A binder for the DUF2007 domain-containing protein from Brevundimonas faced a mixed chemical problem. The site consisted largely of β-strands, where acidic side chains lay beside hydrophobic ones, and was bordered by a glycine-rich loop that offered mostly backbone.

The target sequence was: MSYLVTYEAGEKDLATCVSDDRAALRLAALFEAQGLTGVIIQDGGTGEVFSPVAFRLRCGQGSQATRGVD

The starting binder was an antibody Fv: VH: EVQLVQSGAEVKKPGASVKVSCKASGYDFTRFFTHWVRQAPGQGLEWIGYILKNNDRITYRRKFQGRVTMTADTSTSTVYMELSSLRSEDTAVYYCARDLGFSSALSYWGQGTLVTVSS VL: DVQVTQSPSSLSASVGDRVTITCRSSQSISPSMGQNMLSWYLHKPGKAPQLLIYEVSNRASGVPDRFSGSGSGTDFTLTISSLQPEDFATYYCQQGYALSLTFGQGTKVEIK

Here is the predicted structure of the unmutated complex.
């Protein structure tokens, strides 16, 4: 399942495609650490858009969730 | 089922404004990009811009910046596109469409709204 | 902006014919993301456009097998393997690089 990780760059959105949810989380975290704004993750198959926080919670659902840490 | 239903046809004079609505049902529209595309008589399809309500992201094609405003009302699940300072060349069928994702492919379309600008 | 140009602008064909439409982009649609952002639509008068193909070659849900897409870089092709009466329409290619969409001028397919 592919994802598009997007951030705001002036008047346009710039995006990077990744192949799995873990890669999407790592890239979103990298963008946020760089101070980039408007970071979102879009599911390439459905078009649904998530914030990094919402996506992180979704990915941790089948294992140990760390609510309130992130 | 996913459905986009648009407001009815409009006739406007040059210099006026038009606000077209697009009511989404069958999905949470706030989590999806909604695009606007138009087709003038005898012309091809022309992209206007998009809105993503949950993240307050709005982008307009440069040609329309300063004349177009996109808004959304979560309580009615409705997206709006307003085009101001109308000219005869703005006569077109206006469509709203939902982004499928990544390739910015437009998978679900409204039925279209004819806007006629006549002197 | 990336521009896309279709060829031919119109064609006439019979039911059962193989039809090929080409789309050329003004620059490579090979973004840093590693995807070709090219889609194809069918559009009939009085109806909304219908997505046929996304990401060059993936058929949208409910689209018959006779529709296929191919290409890479700047050159892309839509093929209808056996034209049916309901395939009389105008076809558009569309690029979506950097979430800024551009449509081709269209190819009108007329059934003889």
């Amino acid at each position: 399942m592919s994802y598009l990780v997007t951030y705001e760059a002036g008047e346009k959105d710039l995006a990077t495609c990744v192949s799995d949810d873990r890669a999407a989380l790592r890239l979103a975290a990298l963008f946020e650490a760089q101070g980039l704004t408007g970071v979102i993750i879009q599911d390439g198959g459905t078009g649904e858009v998530f914030s990094p926080v919402a996506f992180r919670l979704r990915c941790g659902q089948g294992s140990q969730a760390t609510r309130g840490v992130d | 089922e996913v459905q986009l239903v648009q407001s009815g046809a409009e006739v406007k004079k040059p210099g006026a404004s038009v606000k077209v609505s697009c009511k989404a049902s069958g999905y949470d529209f706030t989590r999806f990009f909604t695009h606007w595309v138009r087709q003038a008589p005898g012309q091809g399809l022309e992209w206007i811009g998009y809105i993503l309500k949950n993240n307050d992201r709005i982008t307009y094609r440069r040609k329309f910046q300063g004349r177009v405003t996109m808004t959304a009302d979560t309580s009615t699940s409705t997206v709006y596109m307003e085009l101001s300072s109308l000219r005869s060349e703005d006569t077109a069928v206006y469509y709203c469409a939902r982004d499928l994702g990544f390739s910015s492919a437009l998978s679900y379309w409204g039925q279209g709204t004819l806007v006629t600008v006549s002197s | 902006d990336v521009q896309v140009t279709q060829s031919p602008s119109s064609l006439s064909a019979s039911v059962g014919d193989r039809v090929t439409i080409t789309c050329r982009s003004s620059q490579s649609i090979s973004p840093s993301m590693g995807q070709n952002m090219l889609s194809w639509y069918l559009h009939k008068p009085g109806k909304a456009p219908q997505l046929l193909i996304y990401e060059v070659s993936n058929r949208a849900s409910g689209v018959p097998d006779r529709f296929s897409g191919s290409g890479s870089g700047t050159d892309f092709t839509l093929t209808i393997s056996s034209l049916q009466p309901e395939d009389f329409a105008t076809y558009y290619c569309q690029q979506g690089y950097a979430l800024s969409l551009t449509f081709g001028q269209g190819t009108k397919v007329e059934i003889k």

All structures and binding effects described here were computed, not measured. Numbering runs sequentially along each chain; binder residues are marked heavy or light, and all others belong to the target. Each mutant was made from, and compared with, the best design so far, called the working design.

## Mutant 1: heavy 100 and 102

Heavy L100P with F102Y moved predicted binding in neither direction. Heavy Pro100 kept the leucine's backbone hydrogen bond to target Gly47. Heavy Phe102 had rested against Ser2, Leu4 and Gly44, whereas tyrosine only grazed Gly44, a loss with no evident cost.

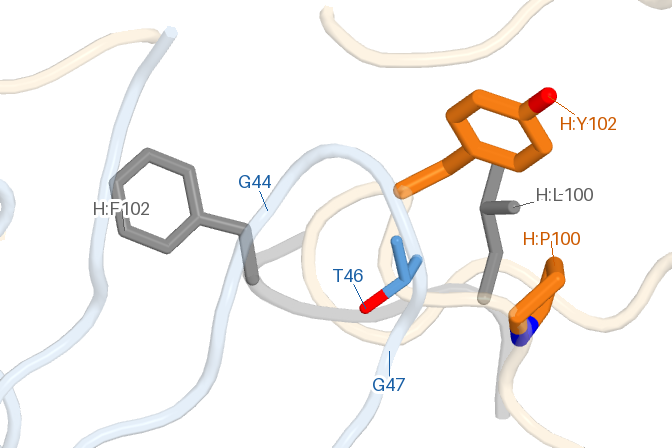
Heavy L100P and F102Y near target Gly44 and Gly47, with the old binder laid onto the new pose, old side chains gray, new ones orange and target residues blue. Here and below, any dashes link polar atoms that lie close in one sampled model; only those that persist from model to model count as bonds in the text.

## Mutant 2: heavy 33 and 102

Introducing heavy F33V and F102P gave no real shift in predicted binding. Heavy Phe33 had covered target Ile40, Gln42 and Val49; the smaller valine just reached the last two. Heavy Pro102 exchanged Ser2 for Tyr3 while keeping Leu4 and Gly44. A new hydrogen bond from heavy Asp99 to Gln42 may have offset the lost packing.

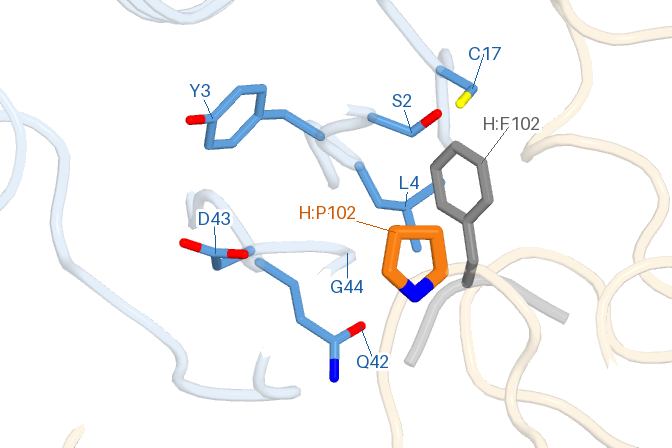
Heavy F102P near target Tyr3, Leu4 and Gly44.

## Mutant 3: heavy 57 and 100

With heavy R57Q and L100K introduced, predicted affinity fell. Heavy Arg57 had formed salt bridges with target Glu8 and Asp13 and a hydrogen bond to the Gly38 backbone. Neutral glutamine could not replace that charge, but the mutant had no reliable model, and the lysine may also have contributed.

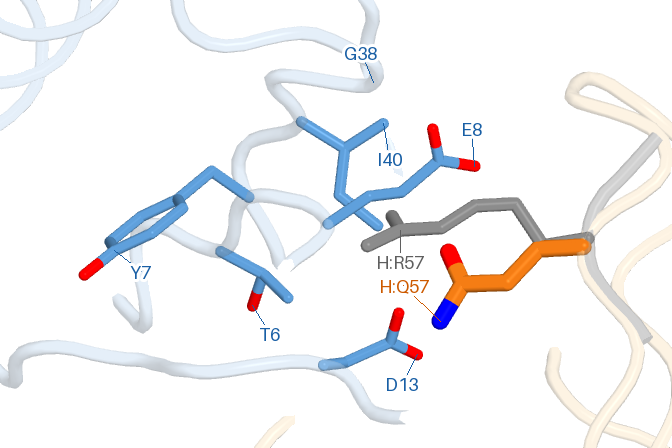
Heavy R57Q laid onto the earlier pose, near target Glu8, Asp13 and Gly38.

## Mutant 4: heavy 33 and 102

The binder carrying heavy F33P and F102Y was predicted to underperform the working design. Its placement was uncertain. Proline removed the ring lying over target Ile40, Gln42 and Val49 and may have distorted the loop, although it was never tested alone.

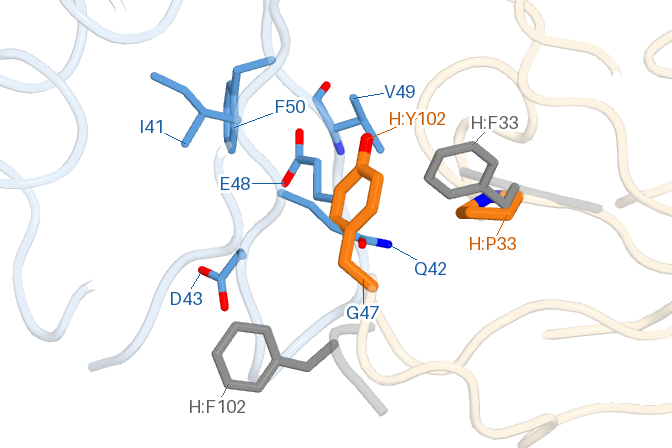
Heavy F33P and F102Y laid onto the earlier pose, near target Gln42 and Val49.

## Mutant 5: heavy 32 and 57

For heavy F32H with R57N, the direction of predicted binding was downward. Histidine replaced the hydrophobic ring against target Gly47 and Glu48, while asparagine removed the charge facing Glu8 and Asp13. No dependable structure emerged, and either change could have been responsible.

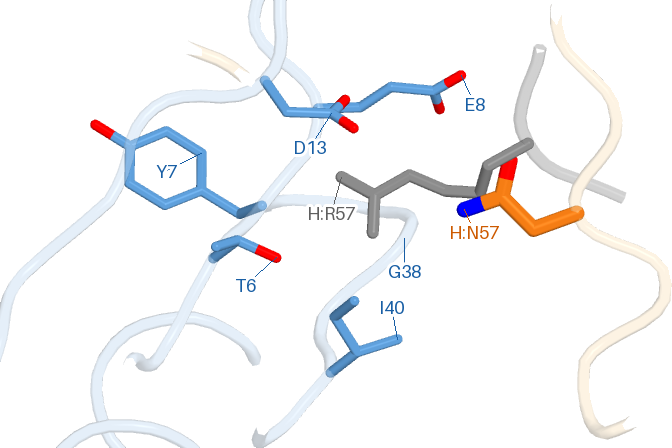
Heavy R57N near target Glu8, Asp13 and Ile40.

## Mutant 6: heavy 57

Introducing heavy R57Y alone brought a decline in predicted binding. The new contacts could not be established, but this mutant isolated the position. Tyrosine offered bulk and a hydroxyl without a charge, suggesting that target Glu8 and Asp13 needed a cationic partner.

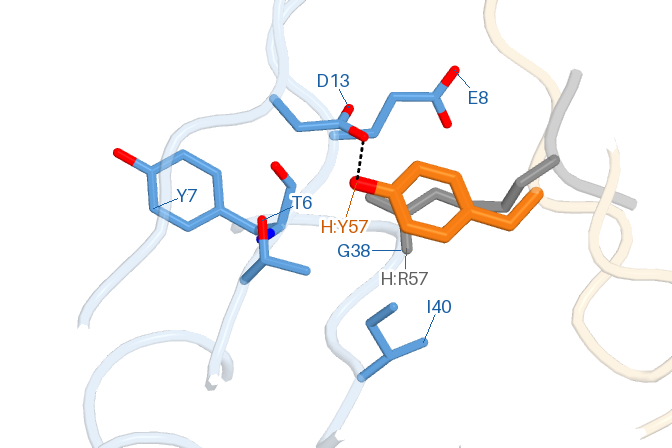
Heavy R57Y near target Glu8, Asp13 and Gly38.

## Mutant 7: heavy 32

With heavy F32N in place, computed affinity dropped. Heavy Phe32 had lain against target Gly47 and Glu48, where glycine's lack of a side chain let a ring approach closely. Small, polar asparagine probably covered this surface poorly, though no trustworthy pose confirmed it.

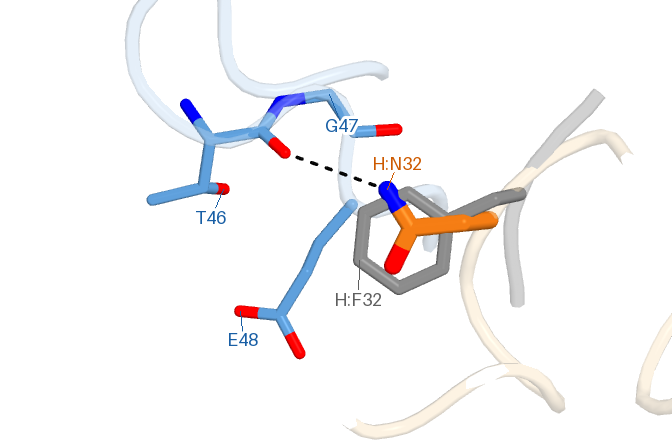
Heavy F32N near target Thr46, Gly47 and Glu48.

## Mutant 8: light 30 and 97

The binder with light S30N and Y97H was predicted to perform like the working design, which remained the starting Fv. Neither position made a persistent target contact before or after.

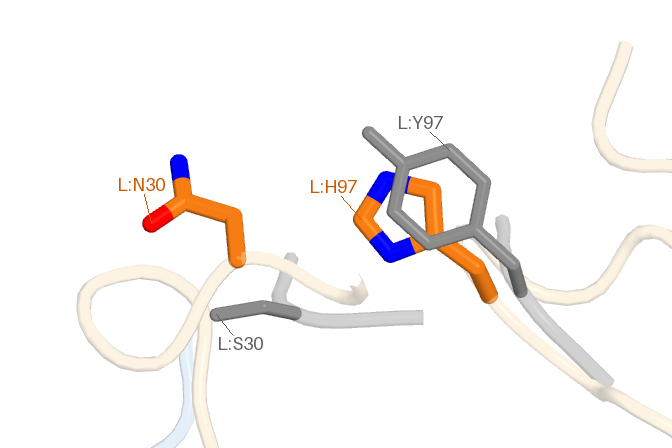
Light S30N and Y97H, with no target residue close enough to be drawn.

## Mutant 9: heavy 101

Heavy G101N sent predicted binding sharply upward, and this mutant became the working design. The glycine had only brushed target Gln42, Asp43, Gly44 and Gly47. Asparagine hydrogen-bonded to the Gly44 backbone, a natural pairing for a loop with exposed peptide groups.

Nearby, heavy Asp99 gained a hydrogen bond to Gln42, and heavy Phe102 now packed against that residue too. Heavy Leu100 lost its backbone bond to Gly47, and light Leu99 its contact with Asp13. The gain may therefore have reflected a resettling of CDR-H3 as well as the new bond.

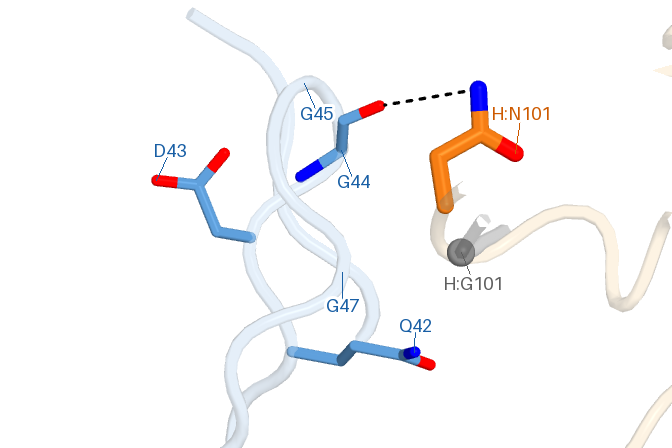
Heavy G101N near target Gln42, Asp43 and Gly44.

## Mutant 10: heavy 102 and light 97

Introducing heavy F102Y and light Y97S weakened predicted binding. Heavy Tyr102 retained the phenylalanine's contacts with target Ser2, Tyr3, Leu4, Cys17, Gln42 and Gly44. Light Ser97 lost the tyrosine's faint contact with Ala15, and light Pro31 no longer packed against Leu4, hinting at a disturbance of the light-chain loops.

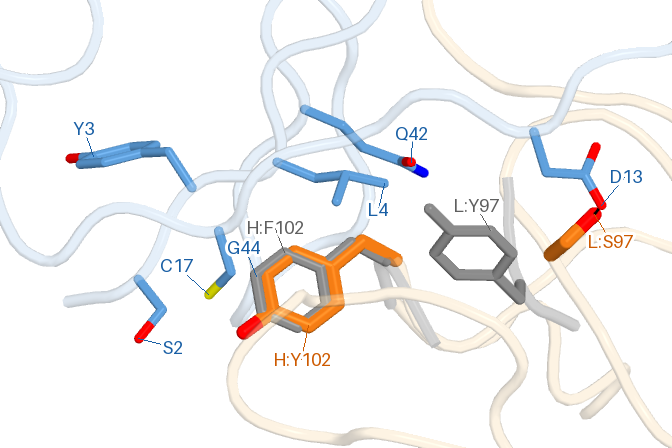
Heavy F102Y and light Y97S with target Leu4, Asp13, Cys17 and Gln42.

## Mutant 11: heavy 102

With heavy F102Y alone, predicted affinity held steady, and the change was not kept. The ring met the same target residues, and light Pro31 gained contact with Thr16. By comparison, the decline in mutant 10 pointed to light Y97S, perhaps because light Tyr97 supported neighboring loops.

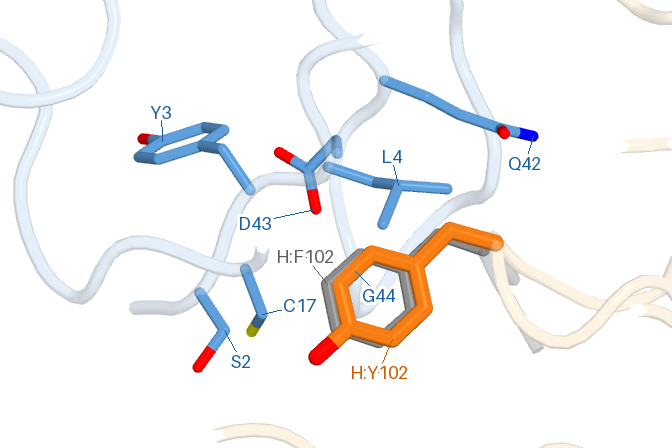
Heavy F102Y near target Leu4, Cys17 and Gln42.

## Mutant 12: light 35 and 100

The binder bearing light Q35I and S100R roughly matched the working design in predicted binding and was not adopted. Neither original residue had engaged the target consistently. Light Ile35 grazed Cys17, while light Arg100 lay against Glu11 and Lys12 and hydrogen-bonded to the Glu11 backbone. The contacts did not explain the lack of benefit.

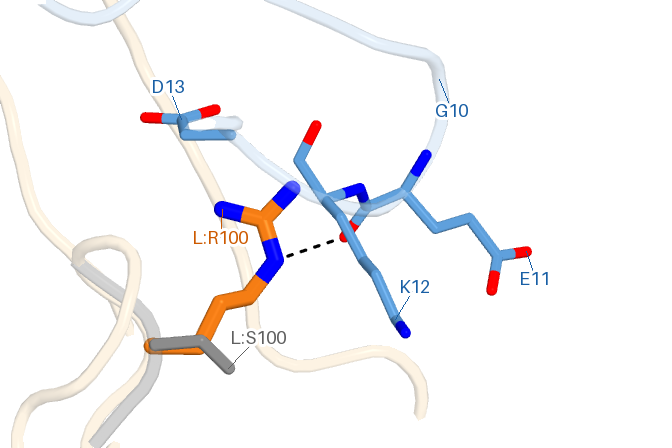
Light S100R near target Glu11 and Lys12.

## Mutant 13: heavy 102 and light 32

For heavy F102N with light S32N, predicted binding went steeply downward. The complex could not be modelled reliably. Losing the ring that spanned target Leu4, Cys17 and Gln42 was a plausible cause, but light Ser32 had touched Thr16, and its replacement may also have mattered.

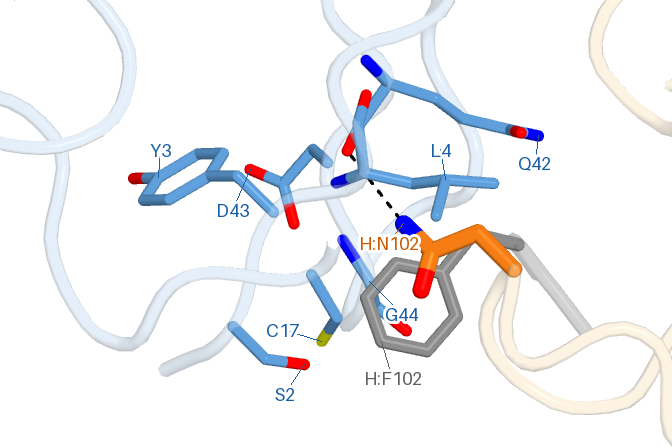
Heavy F102N near target Leu4, Cys17 and Gly44.

## Mutant 14: heavy 50 and 102

Introducing heavy Y50F and F102L produced a large decline in predicted binding. The first change removed a hydroxyl from a residue by then only skimming target Asp13; the second put a branched side chain in place of the ring against Leu4 and its neighbors. No credible pose showed how the two shared the cost.

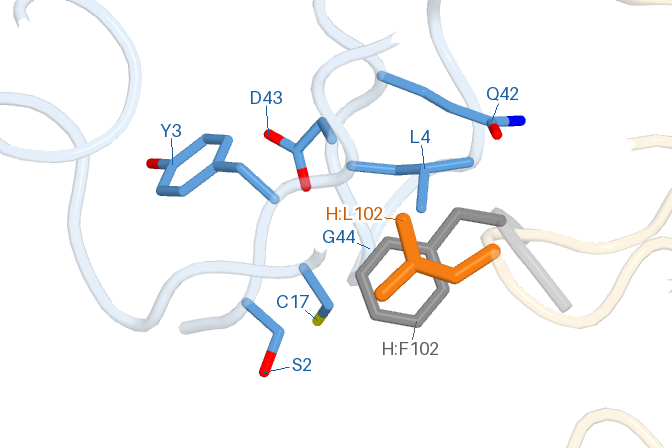
Heavy F102L near target Tyr3, Leu4 and Cys17.

## Mutant 15: heavy 33 and 100

With heavy F33W and L100R introduced, expected affinity fell sharply. Tryptophan may have crowded target Ile40, Gln42 and Val49, while arginine added charge where leucine had lightly touched Gly45, Thr46 and Gly47. Without a dependable model, both explanations remained conjecture.

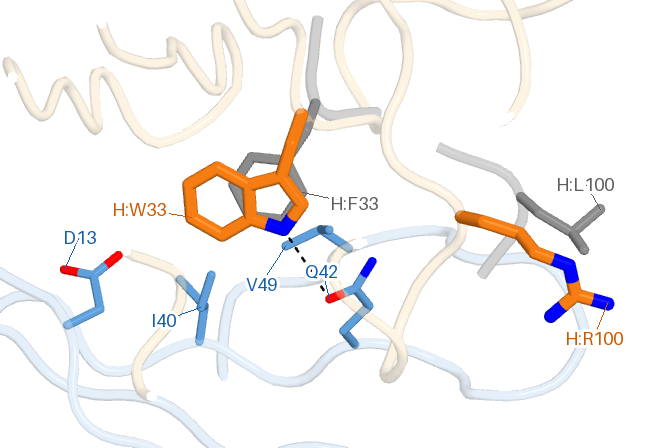
Heavy F33W and L100R with target Ile40, Gln42 and Val49.

## Mutant 16: heavy 33 and 57

The binder with heavy F33W and R57K was predicted to fall far short of the working design. Its contacts were unresolved. Lysine kept the charge but lacked the forked guanidinium group suited to bridging target Glu8 and Asp13. Tryptophan, shared with mutant 15, was also suspect, though neither change was isolated.

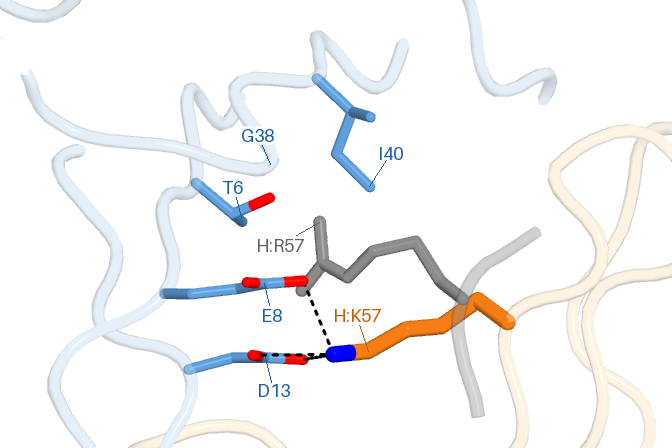
Heavy R57K near target Glu8, Asp13 and Gly38.

## Mutant 17: heavy 102

Heavy F102I drove predicted binding far downward. Isoleucine kept contact with target Leu4, Gln42 and Gly44 but lost Ser2, Tyr3 and Cys17. New contacts from heavy Leu52 to Ile40 and heavy Arg57 to Thr6 did not compensate. Since tyrosine had been tolerated, this design appeared to need a broad ring more than mere hydrophobicity. Proline had passed in mutant 2, but with a second change and before heavy G101N.

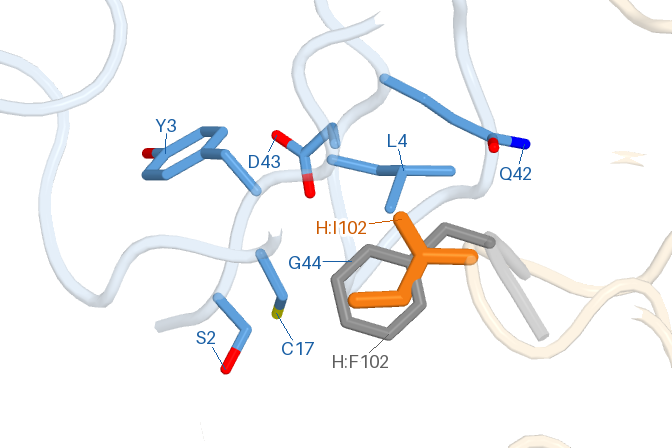
Heavy F102I near target Ser2, Tyr3, Leu4 and Cys17.

## Mutant 18: heavy 99 and light 100

Introducing heavy D99V and light S100R improved predicted binding, and both were kept. Heavy Val99 gave up the aspartate's hydrogen bond to target Gln42 and only brushed Gln42 and Gly47. Light Arg100 bonded to the Glu11 backbone, where serine had made no lasting contact.

Both changes made the binder more positive, which may have suited this acidic site. Light S100R had brought no gain alongside light Q35I, but neither change here was tested alone, so the credit belonged to the pair.

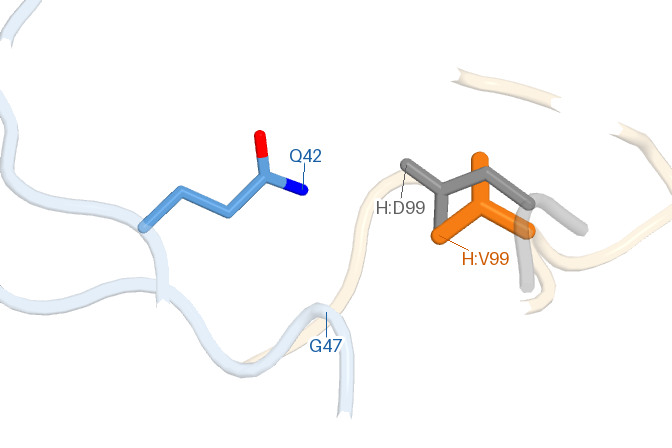
Heavy D99V near target Gln42 and Gly47.

## The final design

Mutant 18 was the best overall. It carried heavy G101N, heavy D99V and light S100R, and was predicted to bind far better than the starting Fv.

Its sequence was: VH: EVQLVQSGAEVKKPGASVKVSCKASGYDFTRFFTHWVRQAPGQGLEWIGYILKNNDRITYRRKFQGRVTMTADTSTSTVYMELSSLRSEDTAVYYCARVLNFSSALSYWGQGTLVTVSS VL: DVQVTQSPSSLSASVGDRVTITCRSSQSISPSMGQNMLSWYLHKPGKAPQLLIYEVSNRASGVPDRFSGSGSGTDFTLTISSLQPEDFATYYCQQGYALRLTFGQGTKVEIK

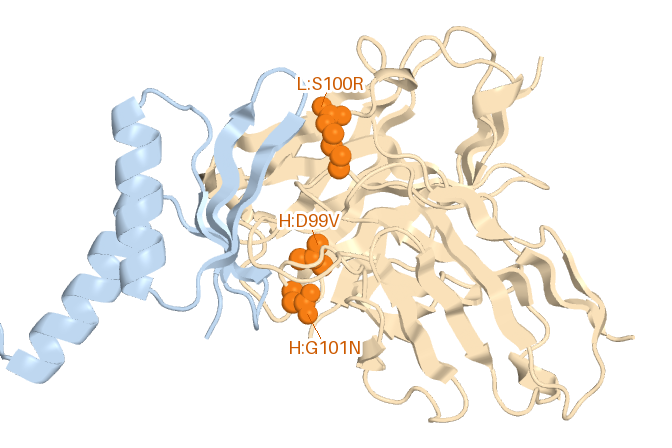
The final complex, with the target pale blue, the binder pale orange and the side chains that differ from the start as orange spheres.

## What the predictions favored

The predictions favored aromatic rings on the target's strands and glycine-rich loop: heavy Phe32 against Gly47 and Glu48, heavy Phe33 over Ile40, Gln42 and Val49, and phenylalanine or tyrosine at heavy 102 across the patch around Leu4. Asparagine at heavy 101 gave the one large gain, although its bond to Gly44 was not among the final model's main contacts.

Arginine suited the acidic surface. Heavy Arg57 bridged Glu8 and Asp13, heavy Arg31 paired with Glu48, and light Arg100 reached the Glu11 backbone, with valine replacing an acid at heavy 99. Backbone hydrogen bonds also joined heavy Arg31 to Val49, and light Ser32 to Ala15 and Cys17.

The predictions argued against replacing heavy Arg57, making heavy 32 polar, or removing the ring at heavy 102 once heavy Asn101 was present. On the weaker evidence of paired changes, they also disfavored proline or tryptophan at heavy 33 and serine at light 97.